Side-chain changes in a minibinder against CheX

The target, the chemotaxis protein CheX from Rhodobacterales: MDDVLKLPETMDVARARTLFDDLFRRRGTPLTIDASRVEKASALAVEVMVASARQWRSDGISFAIAPMSDAMLETCGGLGLDPGTFMPAHAPIAKEGGAR

The starting binder, 71 residues long: SNLTKEEIEEVKKESPGLIEALNALVEKLKEAIESGDEEKIEDLKEQLKVLIEIIKSFFERIAAEIRARKN

This is the structural model for those sequences.
């Protein structure tokens, strides 16, 4: 089971600082960040997560931010970030497709 | 206490995402200055201040790891 870090509804500047410290301590372990509850996110908080995604990928360790709330996606879009930035390097192969 | 040039280069390799984050926020600040949006200017200056503190903390922690490995 992957370790999951749930983000609060507000990822302000102070929480972005706390998030960075927590992510630094978790380096070397697989991680999933659950951003489904996020209603407000500072650009700083998003950029901290982007930096972490690059670090985990460089280390060859699984990292993902999933799911993302609409507010989180909107903030990423406003920063010009590709949603794929947060996808794991070994993306799951979805053989089932969308046939429901 | 002070990092050698070689150690600085190693820290820079470990922090490309933070440098990109810094550049991204600086670009947003430039846009706000050009548009004269004073509220956004002050908001981005505050965020940049905290990001610089984060970068300093990261450099200090990586430097400590490098020194520990040299032990």
């Amino acid at each position: 089971m992957d370790d999951v870090l749930k983000l609060p509804e507000t990822m302000d500047v102070a929480r972005a600082r706390t998030l960075f410290d927590d992510l630094f301590r978790r380096r070397g372990t697989p991680l999933t960040i659950d951003a489904s509850r996020v209603e407000k996110a500072s650009a700083l908080a998003v950029e901290v997560m982007v930096a972490s995604a690059r670090q985990w990928r460089s280390d060859g360790i699984s990292f993902a931010i999933a799911p993302m709330s609409d507010a989180m996606l909107e903030t990423c879009g406003g920063l010009g970030l590709d949603p794929g930035t947060f996808m794991p390097a070994h993306a799951p192969i979805a053989k089932e497709g969308g046939a429901r | 206490s002070n990092l050698t040039k070689e150690e600085i280069e190693e820290v820079k390799k470990e922090s490309p995402g933070l440098i990109e984050a810094l550049n991204a926020l600086v670009e947003k600040l430039k846009e706000a200055i050009e548009s004269g949006d004073e509220e956004k200017i002050e908001d981005l200056k505050e965020q940049l201040k905290v990001l610089i503190e984060i970068i300093k903390s990261f450099f200090e922690r990586i430097a400590a790891e490098i020194r520990a490995r040299k032990n």

The site is largely helical. CheX presents a nonpolar surface that includes Val13, Phe20, Phe24, Leu44 and Leu79, alongside the charged Arg17, Asp21, Arg27, Glu47 and Arg54. The binder meets it mainly with helices 2 and 3. Nothing here is measured; all structures and effects on binding are computed. Each mutant is made from and compared with the reference, the best design so far.

The first mutant, Q47H+F58Y, is predicted to perform far worse than the starting reference. Binder Gln47 originally hydrogen-bonds to the backbone of target Ala43 and Leu44, while binder Phe58 lies against target Phe20 and Phe24. The mutant cannot be placed reliably on CheX, so its contacts are unknown.

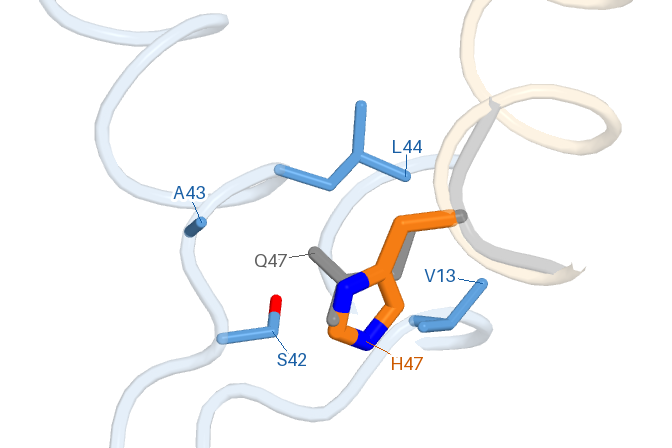
Q47H overlaid on the reference pose, with the old side chain gray, the new one orange, and target Val13, Ser42, Ala43 and Leu44 blue. Dashes in these pictures mark polar contacts in a single prediction; some don't hold up in repeat predictions, and the text doesn't count them.

For A21Y+L51V, computed binding is much weaker than that of the reference. Binder Ala21 rests on target Glu47, and binder Leu51 on target Leu44. Tyrosine may crowd the first spot, or valine may underfill the second, but there is no dependable model of the mutant complex to decide.

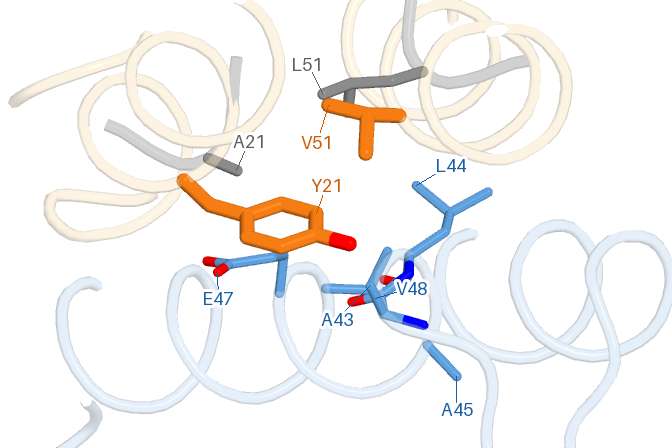
A21Y+L51V overlaid on the reference pose, near target Leu44, Glu47 and Val48.

With L18N+R61N installed, the binder is expected to be greatly inferior. In the reference, binder Leu18 touches target Ala51, and binder Arg61 pairs with target Asp21 while leaning on Phe24. Short, neutral asparagine is a poor substitute for either a hydrophobic side chain or a long charged one, which may be why no clear binding mode emerges.

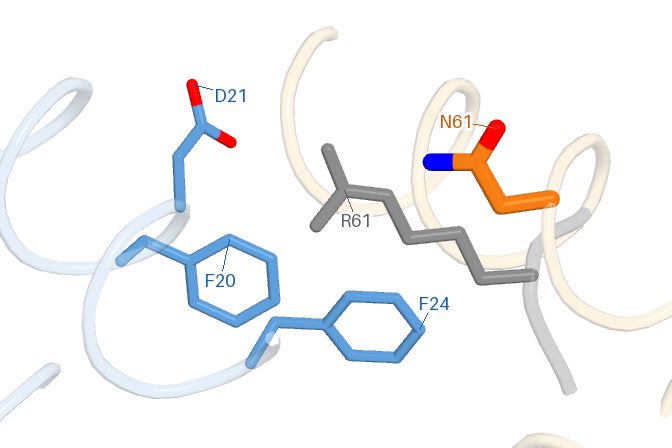
R61N beside target Phe20, Asp21 and Phe24.

A24H is a predicted gain for binding. Binder Ala24, on helix 2, only grazes target Glu47. Histidine hydrogen-bonds to that glutamate and to the backbone of target Leu79, and its ring lies against both residues and Leu81. A ring with polar nitrogens seems well suited to this mixed patch. The mutant becomes the reference.

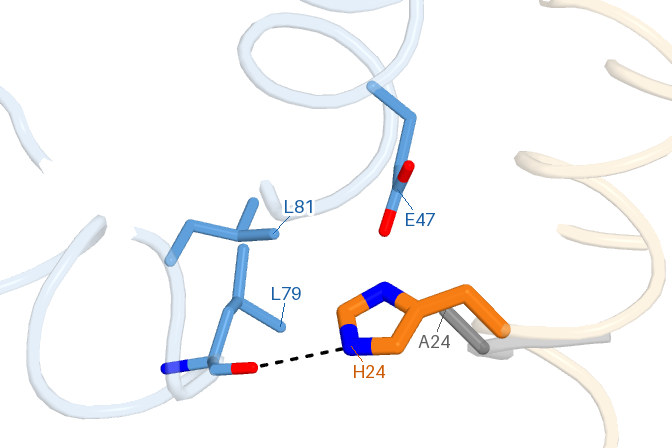
A24H beside target Glu47, Leu79 and Leu81.

Against CheX, the L25N+I54K form performs far worse than the reference in the calculation. Binder Leu25 had contacted target Glu47, and binder Ile54 had covered target Arg17 and Phe20. The mutant's position is uncertain, but lysine would bring positive charge near the arginine, and asparagine would remove nonpolar surface.

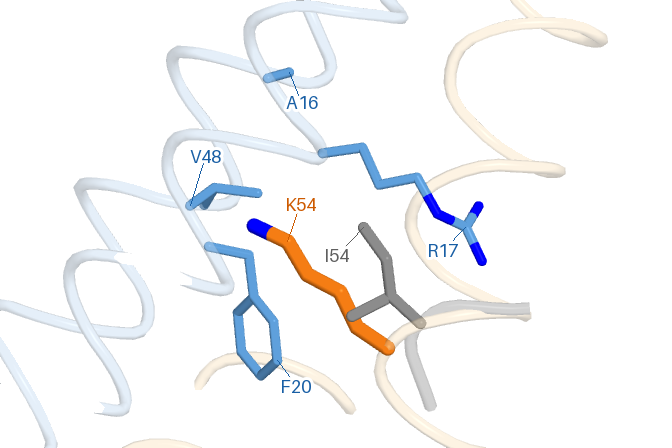
I54K overlaid on the reference pose, near target Ala16, Arg17, Phe20 and Val48.

The modelled binding of K28L+Q47L is weaker than that of the reference. Binder Lys28 lies along target Leu79, which leucine scarcely reaches. At binder position 47, leucine still touches target Ala43 but loses Val13 and Leu44, and its side chain cannot make glutamine's hydrogen bonds to the target backbone. Those bonds are a plausible cost, although the changes are not tested separately.

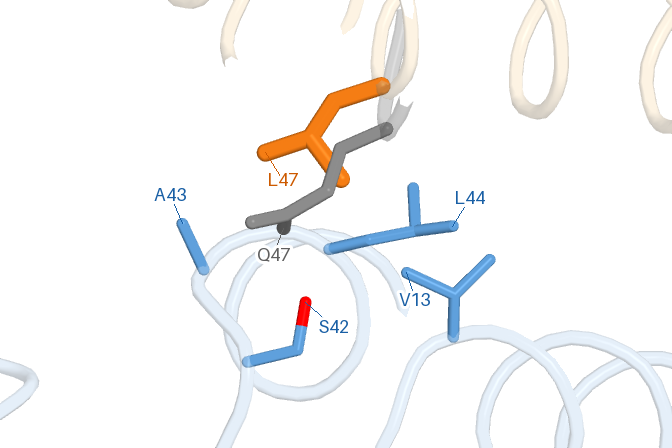
Q47L beside target Val13, Ser42, Ala43 and Leu44.

Carrying L25K+E53A, the design is predicted to be a much poorer binder. Lysine replaces the binder leucine that touches target Glu47, and alanine removes the salt bridge from binder Glu53 to target Arg17. A lysine near a glutamate might look attractive, but no trustworthy complex appears to support such a pairing.

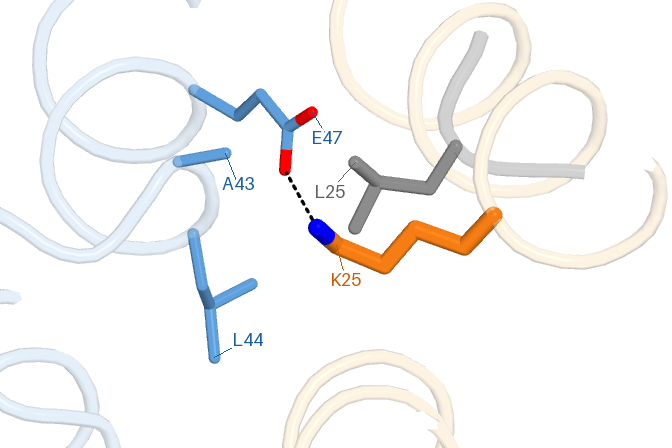
L25K beside target Ala43, Leu44 and Glu47.

By prediction, L25F+L51F is a gain for binding. Binder Phe25 keeps leucine's contact with target Glu47 and adds Ala43, while binder Phe51 keeps target Leu44 and adds Glu47. The larger rings may fill this part of the interface better, though neither can be credited alone. Among the shifts elsewhere, binder Glu65 gains a salt bridge to target Arg27. Both changes join His24 in the reference.

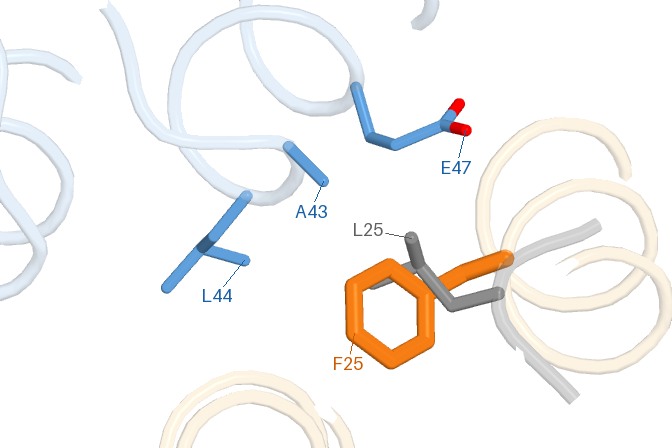
L25F beside target Ala43, Leu44 and Glu47.

The I54L form is computed to perform on a par with the reference. On binder helix 3, leucine retains isoleucine's contacts with target Arg17 and Phe20 but gives up Leu44. New backbone hydrogen bonds involving target Gln55 accompany lost packing around Ala43 and Glu47, perhaps an even trade. The reference stands.

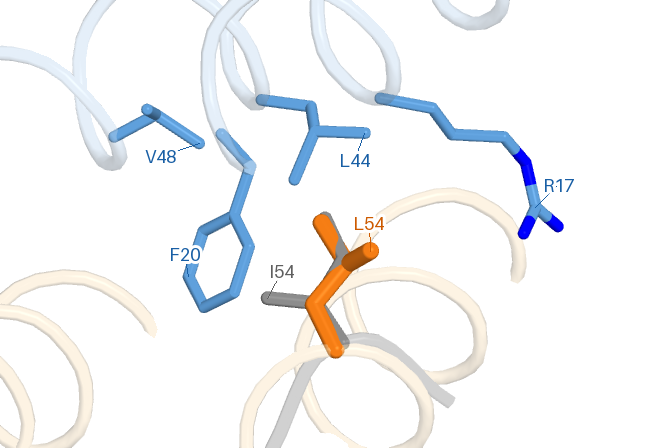
I54L beside target Arg17, Phe20, Leu44 and Val48.

For H24A, predicted binding is far weaker than that of the reference. Alanine cannot supply histidine's hydrogen bonds or its reach toward target Leu79 and Leu81, and the binder no longer settles into a definite position. This single reversal supports the importance of binder His24 even with the new phenylalanines present.

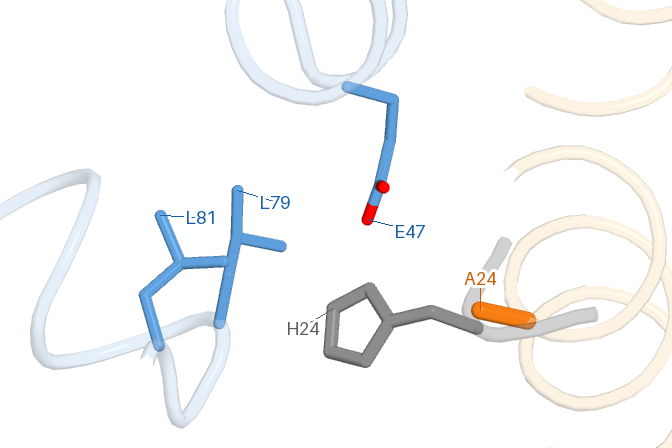
H24A beside target Glu47, Leu79 and Leu81.

With I54L+F58E installed, the binder is expected to be far superior. Binder Leu54 again contacts target Arg17 and Phe20, and binder Glu58 lies against target Phe20 and Phe24, as phenylalanine did. Because I54L alone makes little difference, the gain points to F58E, at least in the company of Leu54. The contacts do not readily explain its size: backbone hydrogen bonds appear with target Arg27 and Gln55, but binder Arg61 loses its salt bridge to target Asp21. Attraction between the new glutamate and nearby target Arg27 is one possibility. This mutant becomes the reference.

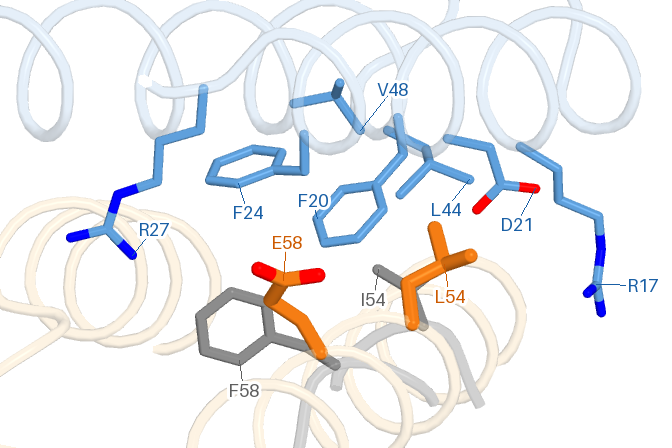
I54L+F58E among target Arg17, Phe20, Asp21, Phe24 and Arg27.

E10Q+I62V makes essentially no difference to predicted binding. Binder position 10, on helix 1, has no lasting contact with CheX in either form, and position 62 only brushes target Arg27 before and after. A salt bridge appears between binder Glu58 and that arginine without evident net benefit, and the changes are not kept.

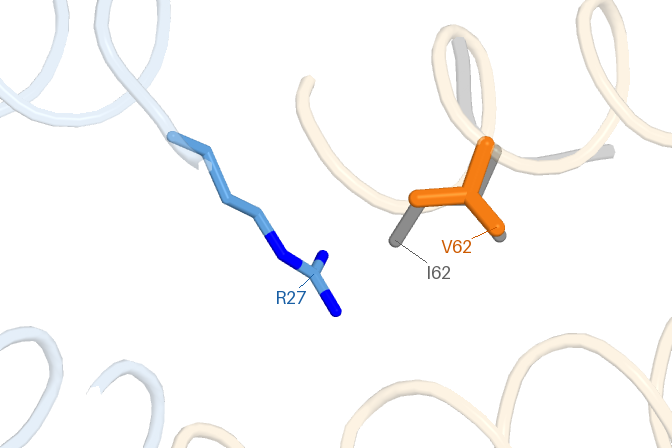
I62V beside target Arg27.

The L18M+F25T form is predicted to perform worse than the reference. Methionine preserves the contacts of binder Leu18 with target Phe20 and Phe24. Binder Phe25 spans target Ala43, Leu44 and Glu47, whereas threonine reaches only Glu47, and binder Phe51 also loses target Val48. Thinner packing is a likely explanation, although a cost from methionine cannot be excluded.

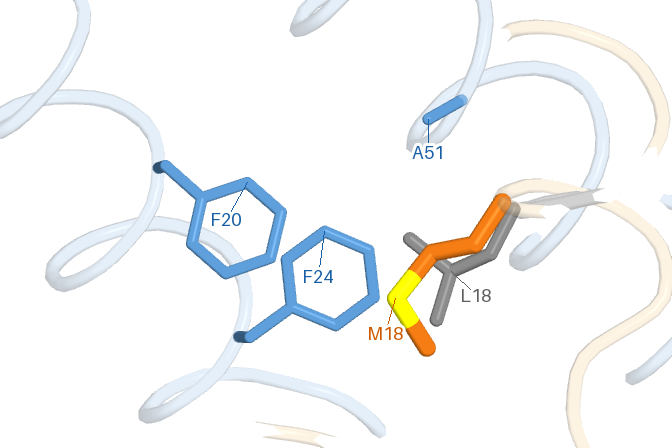
L18M beside target Phe20, Phe24 and Ala51.

The computed binding of H24S+F51L is much weaker than that of the reference. Serine retains a hydrogen bond to target Glu47 but loses histidine's packing and its bond to the Leu79 backbone. Binder Phe51 contacts target Phe20, Leu44, Glu47 and Val48, of which leucine keeps only Leu44. A hydrogen bond to the glutamate appears insufficient once both rings are gone.

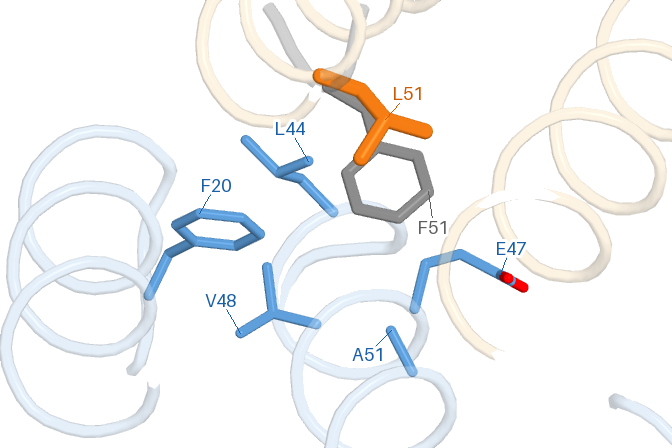
F51L among target Phe20, Leu44, Glu47, Val48 and Ala51.

With K28T, the design is expected to be an equivalent binder. Binder Lys28 rests on target Leu79 and hydrogen-bonds to its backbone, while threonine makes only glancing contact with Leu79 and Glu47. The lysine's interactions therefore seem to contribute little, which also points toward Q47L as the costly part of K28L+Q47L. The reference keeps Lys28.

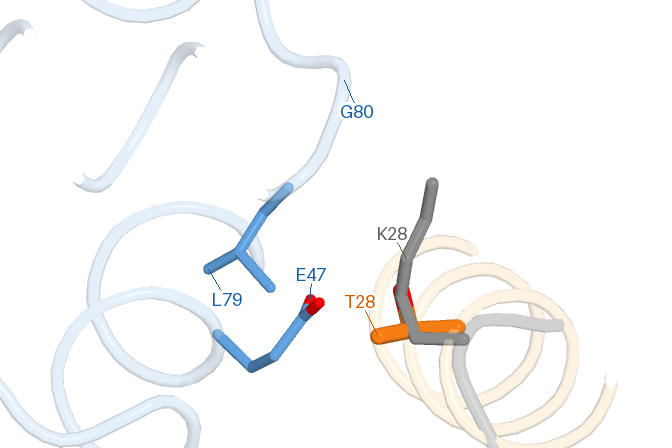
K28T beside target Glu47, Leu79 and Gly80.

L54W+I62E is a large predicted loss for binding. Tryptophan keeps the contacts of binder Leu54 and adds target Ala16, Leu44 and Val48, while binder Glu62 loses isoleucine's faint contact with target Arg27. Meanwhile binder Gln47 and Val50 both lose target Val13, and the binder's Val50 also loses target Arg17. The bulky ring may be displacing its neighbours on helix 3, though its effect cannot be separated from that of the glutamate.

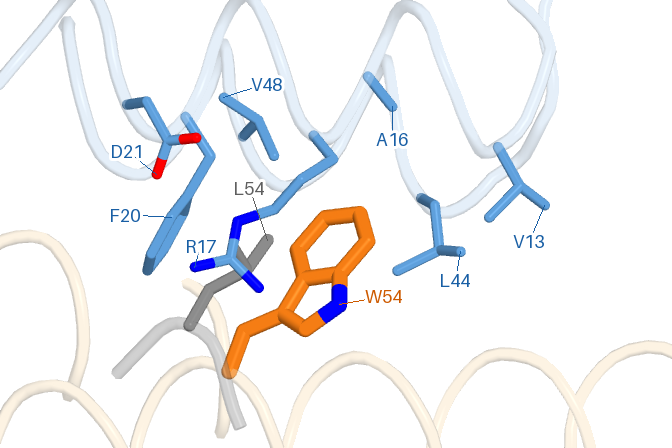
L54W among target Val13, Ala16, Arg17, Phe20, Leu44 and Val48.

The best design overall carries A24H+L25F+L51F+I54L+F58E and is predicted to bind far better than the starting design, with a confidently modelled interface.

Its sequence: SNLTKEEIEEVKKESPGLIEALNHFVEKLKEAIESGDEEKIEDLKEQLKVFIELIKSEFERIAAEIRARKN

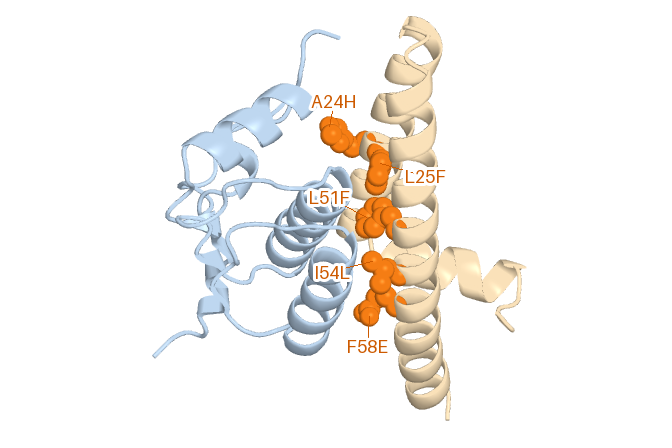
The final complex, with CheX pale blue, the binder pale orange and the side chains that differ from the start as orange spheres.

On binder helix 2, the predictions favor histidine at position 24, where it combines hydrogen bonding and packing around target Glu47, Leu79 and Leu81. They favor phenylalanines at binder positions 25 and 51, taken together, over the target helix running from Ala43 to Val48. The best design also retains Leu18 against target Phe20 and Phe24, and a small Ala21 against target Val50 and Ala51.

Along binder helix 3, they favor glutamine at 47 to bond with the target backbone, leucine or isoleucine at 54, and glutamate at 58 alongside Leu54. Binder Glu53 and Glu20 supply salt bridges to target Arg17 and Arg54, respectively, although their separate worth is untested. Binder positions 10, 28 and 62 appear to tolerate some substitution.

The clearest thing to avoid is removing binder His24. On the evidence of paired changes, the predictions also disfavor smaller or polar residues at binder position 25, smaller ones at 51, replacement of Gln47, and lysine or tryptophan at 54.